Side-chain swaps in a nanobody against a YokE-like PH domain

The target is a YokE-like PH domain-containing protein from Bacillaceae.

Target sequence: MICSQSVFVKTRVIENNQQHYIEHQETLDLYEDEIVTPTEKFVLKDVHDVSYKGLTGTYGFLYLHTIKGVRTYMVKEHPAEWMESFRALF

Starting nanobody, numbered sequentially: QWQLVESGGGLVQAGGSLRLSCTASGFTLSTHVTGWYRQTAGNEREWVAFIRRRGRTAYADSVKGRFTISRDNAKNTVYLQMNSLKPEDTAVYYCAAYSLDTFSYSWGQGTPVTVSS

A model of the two together, with the target as the first chain:
Amino acid sequence: MICSQSVFVKTRVIENNQQHYIEHQETLDLYEDEIVTPTEKFVLKDVHDVSYKGLTGTYGFLYLHTIKGVRTYMVKEHPAEWMESFRALF
Amino acid sequence: QWQLVESGGGLVQAGGSLRLSCTASGFTLSTHVTGWYRQTAGNEREWVAFIRRRGRTAYADSVKGRFTISRDNAKNTVYLQMNSLKPEDTAVYYCAAYSLDTFSYSWGQGTPVTVSS
Repeated sequence: MICSQSVFVKTRVIENNQQHYIEHQETLDLYEDEIVTPTEKFVLKDVHDVSYKGLTGTYGFLYLHTIKGVRTYMVKEHPAEWMESFRALF
Repeated sequence: QWQLVESGGGLVQAGGSLRLSCTASGFTLSTHVTGWYRQTAGNEREWVAFIRRRGRTAYADSVKGRFTISRDNAKNTVYLQMNSLKPEDTAVYYCAAYSLDTFSYSWGQGTPVTVSS
């Protein structure tokens, strides 16, 4: 594992016949040949690039631009080190 | 007007070579992930090769070692050198540019390649 980026995932939960969301901290783990996400793996050749869009407040989005489509991950800080580590492999 | 224009397709015997070109106008290719897809009748487009913004390349397993993608930034052009062509390589080849800003591909019109046995 080269580096890991904390990402935040909201999960819908039904308790006592009421719907609410729970936020979980997960990771994007970068390896020399793949990225491991909370739900899937991408071989690095299938990933075009990564980008980040900061929002007002403490949140932003990290985008994985893959041949299978864009994957969007909520982050609570600019993931500059993870993004530069990714780009150094290419 | 933003365009991708392919050229270099045609008919070739198995074992032969072709070089495809794709020239962009209205935007700069080096700010995009650019490359090639191909499509046979009745099938989805499949990716073939990409060149990333920093110049690193990626290839589908079916073409690795036979095809080479390259980019000439001064000419705003991406190339696909196709060697050791097989009948299975017969397809319409599309130039593509992927924008990280719009999350979308821009496509050329396609250039047909036919590899005869």

All structures and outcomes here come from comparing computed models of the complex, and none is measured.

1. Is F50R+R54W+F103T predicted to weaken the interaction between the binder and the target? Yes, greatly. In the starting design, binder F50 rests on target H48, binder R54 forms a salt bridge with target E84, and binder F103 covers target Y63, H65 and V70. With both rings and that ion pair gone, the binder cannot be placed reliably, though no single swap can be blamed. The starting design remains the template, the best design so far, on which the next trial builds.

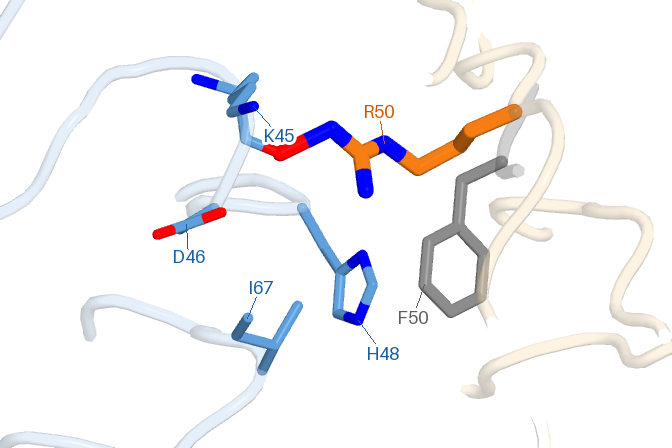
F50R near target K45, H48 and I67, with the old side chain gray, the new one orange and target residues blue. In every panel, a dashed line is a polar contact in that particular model; a bond that most other predictions lack is treated as absent in the text.

2. Is R52M expected to be affinity-enhancing, affinity-reducing or affinity-neutral? Strongly affinity-reducing, by prediction. Binder R52, in CDR2, hydrogen-bonds to the backbone of target L44, V47 and H48 and leans on target F90. Methionine is long and flexible, but its side chain donates no hydrogen bonds, which probably explains why no dependable binding mode emerges.

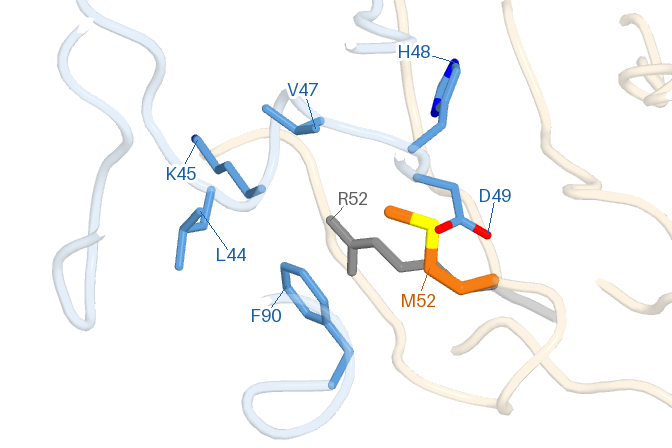
R52M laid onto the template's pose, beside target L44, V47, H48 and F90.

3. Does L100F compromise modelled recognition of the target? Yes, recognition is compromised. Binder L100, in CDR3, lies against the target's strand residues D49 and H65. With phenylalanine the binder's placement becomes uncertain, suggesting that a larger, flat ring suits this spot less well than leucine.

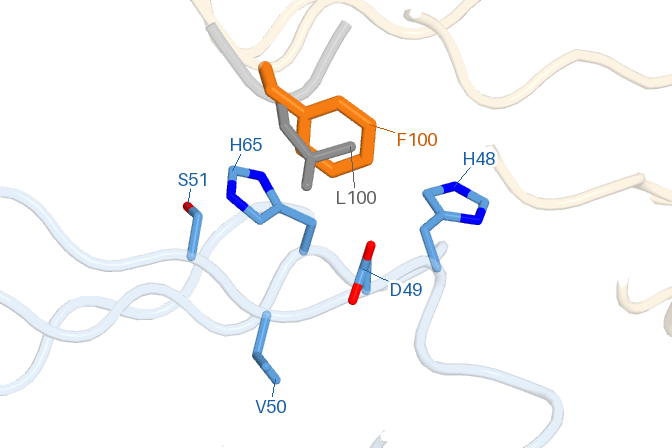
L100F beside target D49, S51 and H65.

4. Does A58S weaken the predicted interaction? No, the interaction tightens. Binder A58 only packs against target K45, whereas serine keeps that contact and adds a hydrogen bond to the same residue's backbone. A small hydroxyl seems to reach a polar partner without crowding it. A58S joins the template.

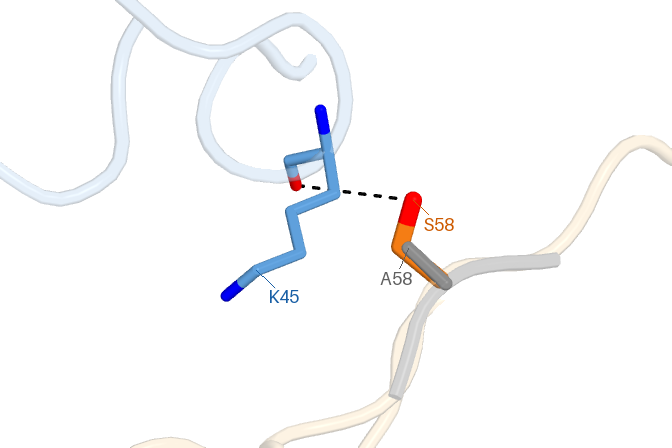
A58S beside target K45.

5. Is F103I computed to enhance affinity, reduce it or leave it alone? It reduces predicted affinity. The ring of binder F103 spans target Y63, H65 and V70, while isoleucine reaches only V70. The side chain is still hydrophobic, so the likely cost is lost coverage of the target's aromatic residues.

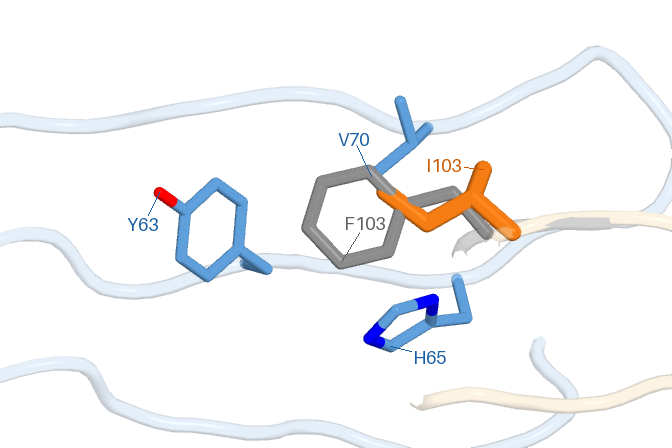
F103I with target Y63, H65 and V70.

6. Is S58N predicted to compromise recognition? Yes, recognition suffers. Like serine, binder N58 touches target K45 and bonds to its backbone, so the local contacts do not explain the result. Elsewhere, the binder's framework residue W47 loses contact with target I67, hinting that the longer amide shifts how the binder sits.

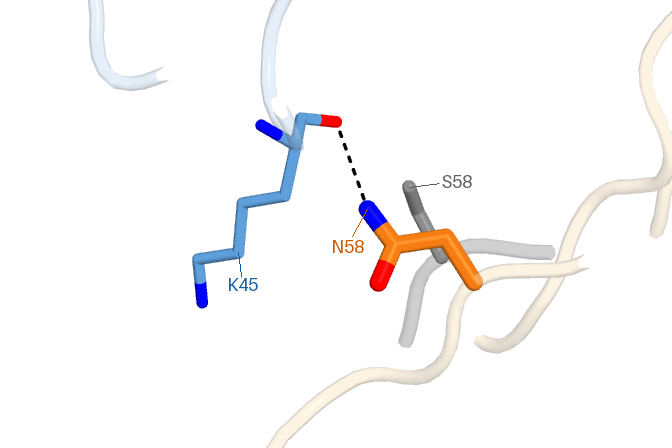
S58N beside target K45.

7. Does F50R+Y59N+Y98R weaken the modelled interaction? Yes, severely. Binder F50 contacts target H48 and I67, binder Y59 only grazes target K45, and binder Y98 lies against target H48 and H65, hydrogen-bonding to the latter. The variant has no trustworthy docked position. Putting charges in place of the rings around target H48 is a plausible cause, but the swaps are not separated.

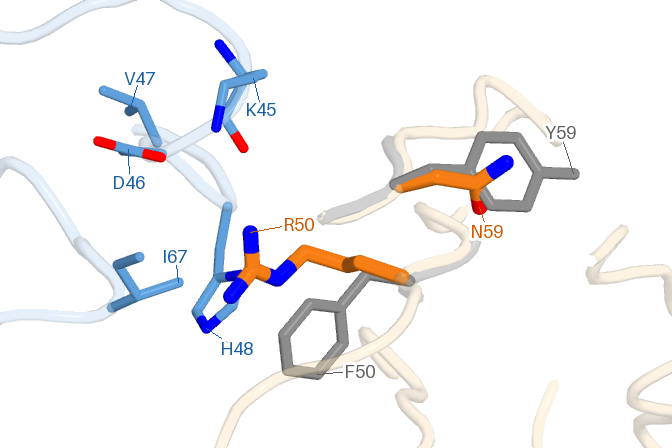
F50R+Y59N laid onto the template's pose, near target K45, H48 and I67.

8. How should the predicted effect of L100N on affinity be categorised? As strongly affinity-reducing. Asparagine is close to leucine in size, yet the fit of binder L100 against target D49 and H65 gives way to an uncertain complex. Although those partners are polar, their surface apparently prefers a nonpolar cover, perhaps because an amide is costly to strip of water.

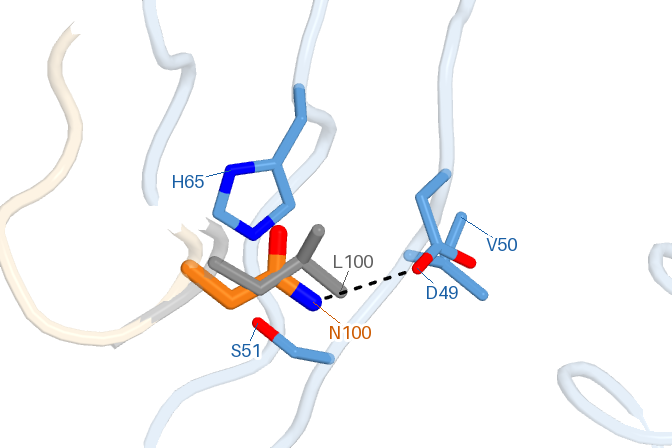
L100N beside target D49, S51 and H65.

9. Is R53W expected to compromise recognition? Yes, predicted recognition declines. Binder R53 forms a salt bridge with target D49, close to the like charge of target R87. Tryptophan packs against both but cannot form an ion pair. Binder R52 and S58 also lose their backbone bonds to target L44 and K45, respectively, and binder R54 stops packing against target R87. These losses seem to outweigh any relief of repulsion.

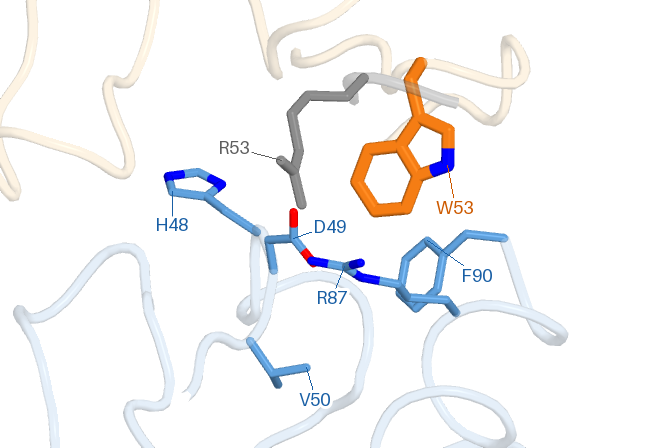
R53W with target D49 and R87.

10. Does F50R+R52M+L100S weaken the computed interaction? Yes, by a wide margin. The swaps replace the binder's ring on target H48 and I67, its donor to the backbone of target L44, V47 and H48, and its cover for target D49 and H65. No credible arrangement results. R52M is very damaging alone in trial 2, so this says little about the other swaps.

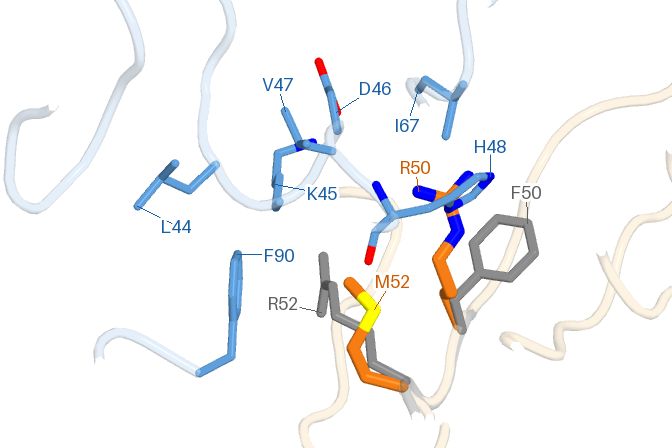
F50R+R52M laid onto the template's pose, near target L44, V47, H48 and I67.

11. Is R52K+S58I+Y98G predicted to be affinity-enhancing, affinity-reducing or affinity-neutral? Strongly affinity-reducing, and the new contacts are too uncertain to read. Lysine keeps the charge of binder R52 but lacks the broad guanidinium group suited to bridging backbone sites. Isoleucine has no hydroxyl to offer target K45, and glycine leaves no side chain against target H48 and H65. Any of these could contribute.

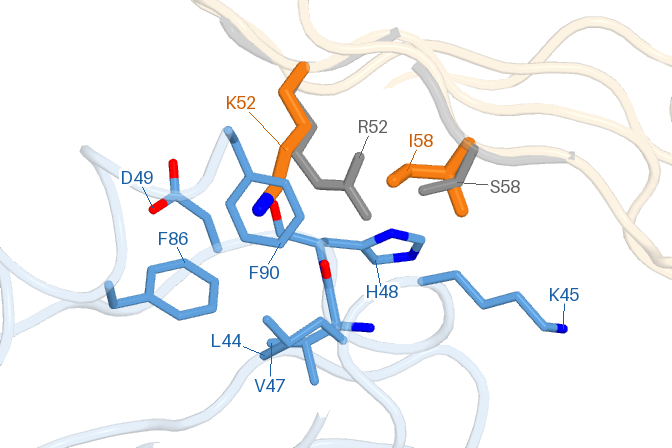
R52K+S58I laid onto the template's pose, near target L44, K45, H48 and F90.

12. Does H32Y+R56G+F103I compromise predicted recognition? No, recognition improves greatly. Binder position 32 has no lasting target contact with either side chain. Binder R56 rests on target F90, which glycine hardly reaches, and binder I103 again keeps only target V70. Elsewhere, binder F50 gains contact with target V47, but the contacts do not account for so large a gain. Since F103I alone is harmful in trial 5, the benefit presumably involves H32Y, R56G or both, perhaps through loop shape. All three swaps join A58S in the template.

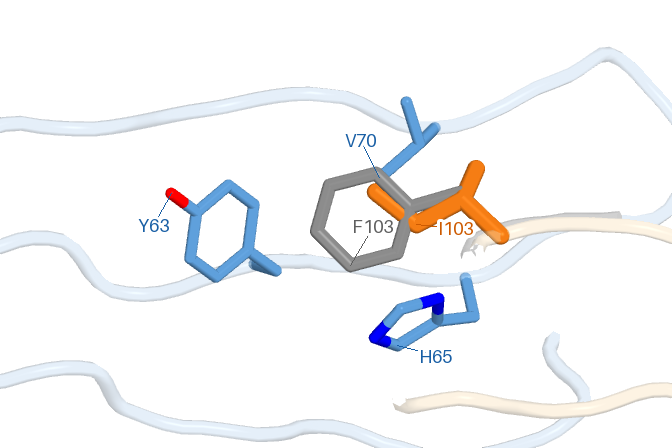
F103I beside target Y63, H65 and V70.

13. Is R53I+L100F+D101E expected to weaken the interaction? Yes, it is modelled as much weaker. Binder I53 gives up the salt bridge to target D49 and finds no steady partner. Binder F100 still meets target D49 and H65, and position 101 makes no consistent contact before or after. The lost ion pair is a reasonable suspect, but L100F also hurts alone in trial 3.

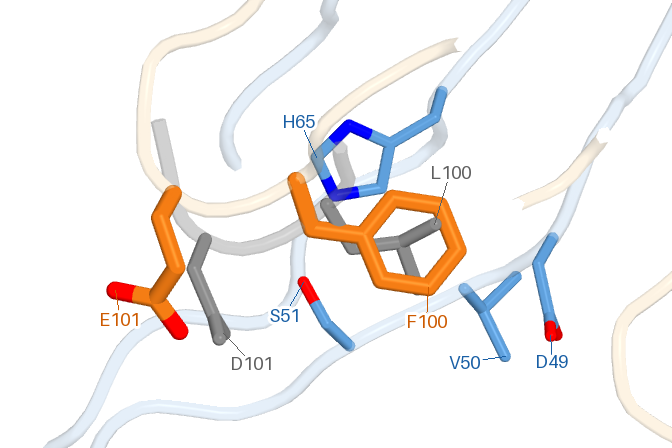
L100F+D101E near target D49, S51 and H65.

14. Does Y98F count as enhancing, reducing or neutral for predicted affinity? Sharply reducing. Binder Y98 sits against target H48 and H65 and hydrogen-bonds to H65. Phenylalanine lacks only the hydroxyl, yet the binder no longer docks convincingly, which points to that bond as an important anchor.

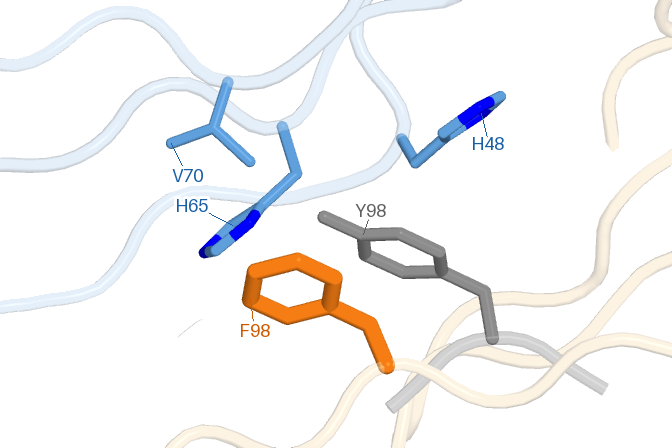
Y98F with target H48, H65 and V70.

15. Does R53I+R54S+S58F compromise computed recognition? Yes, badly, and the binder's position is left unresolved. The swaps remove the arginines that pair with target D49 and E84, and put a bulky ring where serine bonds to the backbone of target K45. Lost charge pairing and crowding are both plausible, though their shares are unknown.

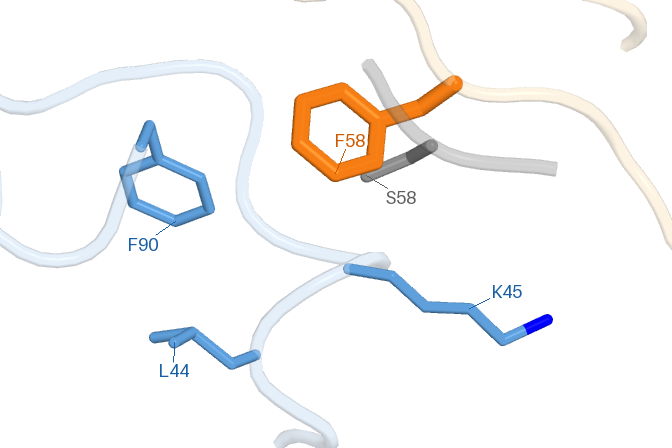
S58F near target L44, K45 and F90.

16. Does R53Q+Y98S+L100H weaken the predicted interaction? Yes, drastically, with no well-defined complex to inspect. Binder Q53 has no charge to pair with target D49, binder S98 is probably too short to stand in for tyrosine at target H48 and H65, and binder H100 makes a nonpolar contact polar. Each position is sensitive in single-swap trials, so the damage may be shared.

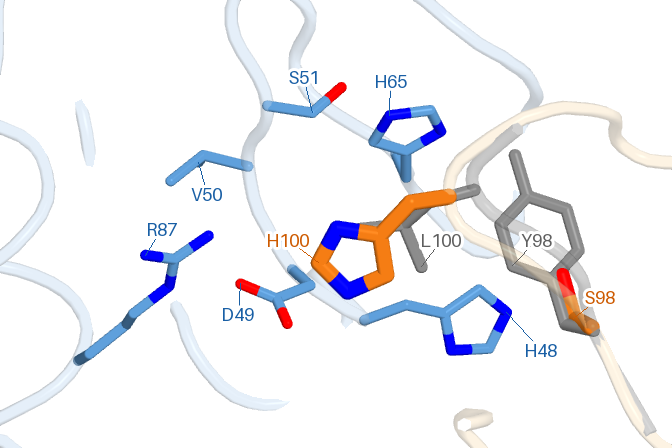
Y98S+L100H laid onto the template's pose, near target H48, D49 and H65.

17. Which category fits Y105F: affinity-enhancing, affinity-reducing or affinity-neutral? The prediction is strongly affinity-reducing. Binder Y105 hydrogen-bonds to target H48, whereas phenylalanine holds no steady contact. Binder F50 also loses target V47, and binder R52 loses its bond to the backbone of target L44. This CDR3 hydroxyl therefore seems to help seat CDR2 as well.

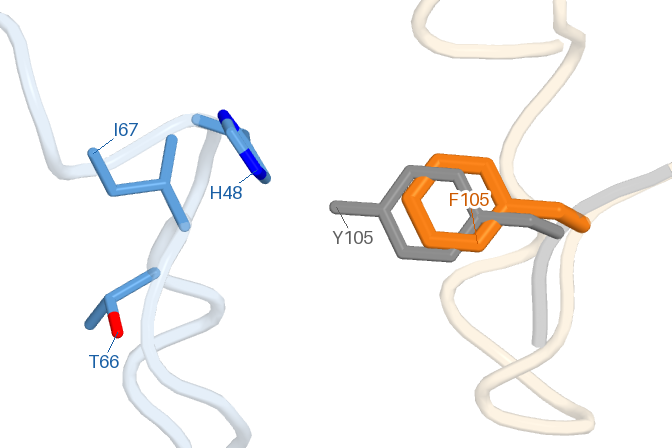
Y105F with target H48, T66 and I67.

The best design overall is the template from trial 12, carrying H32Y+R56G+A58S+F103I. It is predicted to bind far better than the starting nanobody, with moderate confidence in its modelled interface.

Final sequence: QWQLVESGGGLVQAGGSLRLSCTASGFTLSTYVTGWYRQTAGNEREWVAFIRRRGGTSYADSVKGRFTISRDNAKNTVYLQMNSLKPEDTAVYYCAAYSLDTISYSWGQGTPVTVSS

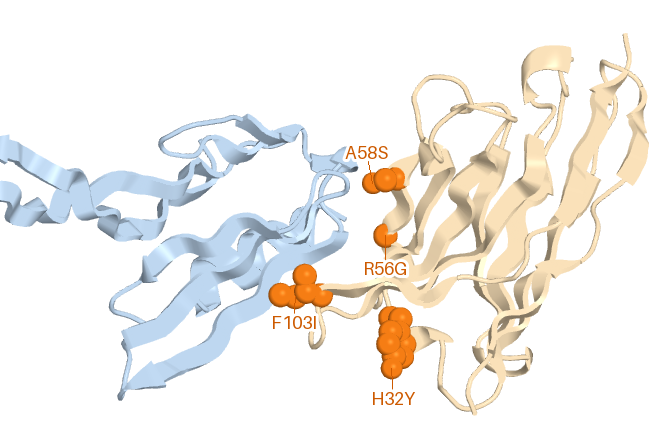
The whole final complex, with the target pale blue, the binder pale orange and the side chains that differ from the start as orange spheres.

The predictions favor a binder that surrounds target H48 and H65 with packing and well-placed hydrogen bonds. Binder V33 and F50 lie against target H48, while binder positions 98 and 105 call for tyrosine, hydroxyl included. Leucine suits position 100 better than phenylalanine or asparagine. In CDR2, the predictions favor arginine at 52 for the target's backbone and a small serine at 58 for target K45. They also favor keeping the arginines at 53 and 54 opposite target D49 and E84, although 54 is never changed alone.

H32Y, R56G and F103I are favored as a set, and F103I by itself is not. The changes to avoid, according to these models, are removing those tyrosine hydroxyls, neutralising binder R52 or R53, enlarging position 58 and making position 100 polar. Arginine at binder position 50 also looks unfavorable, though it appears only alongside other swaps.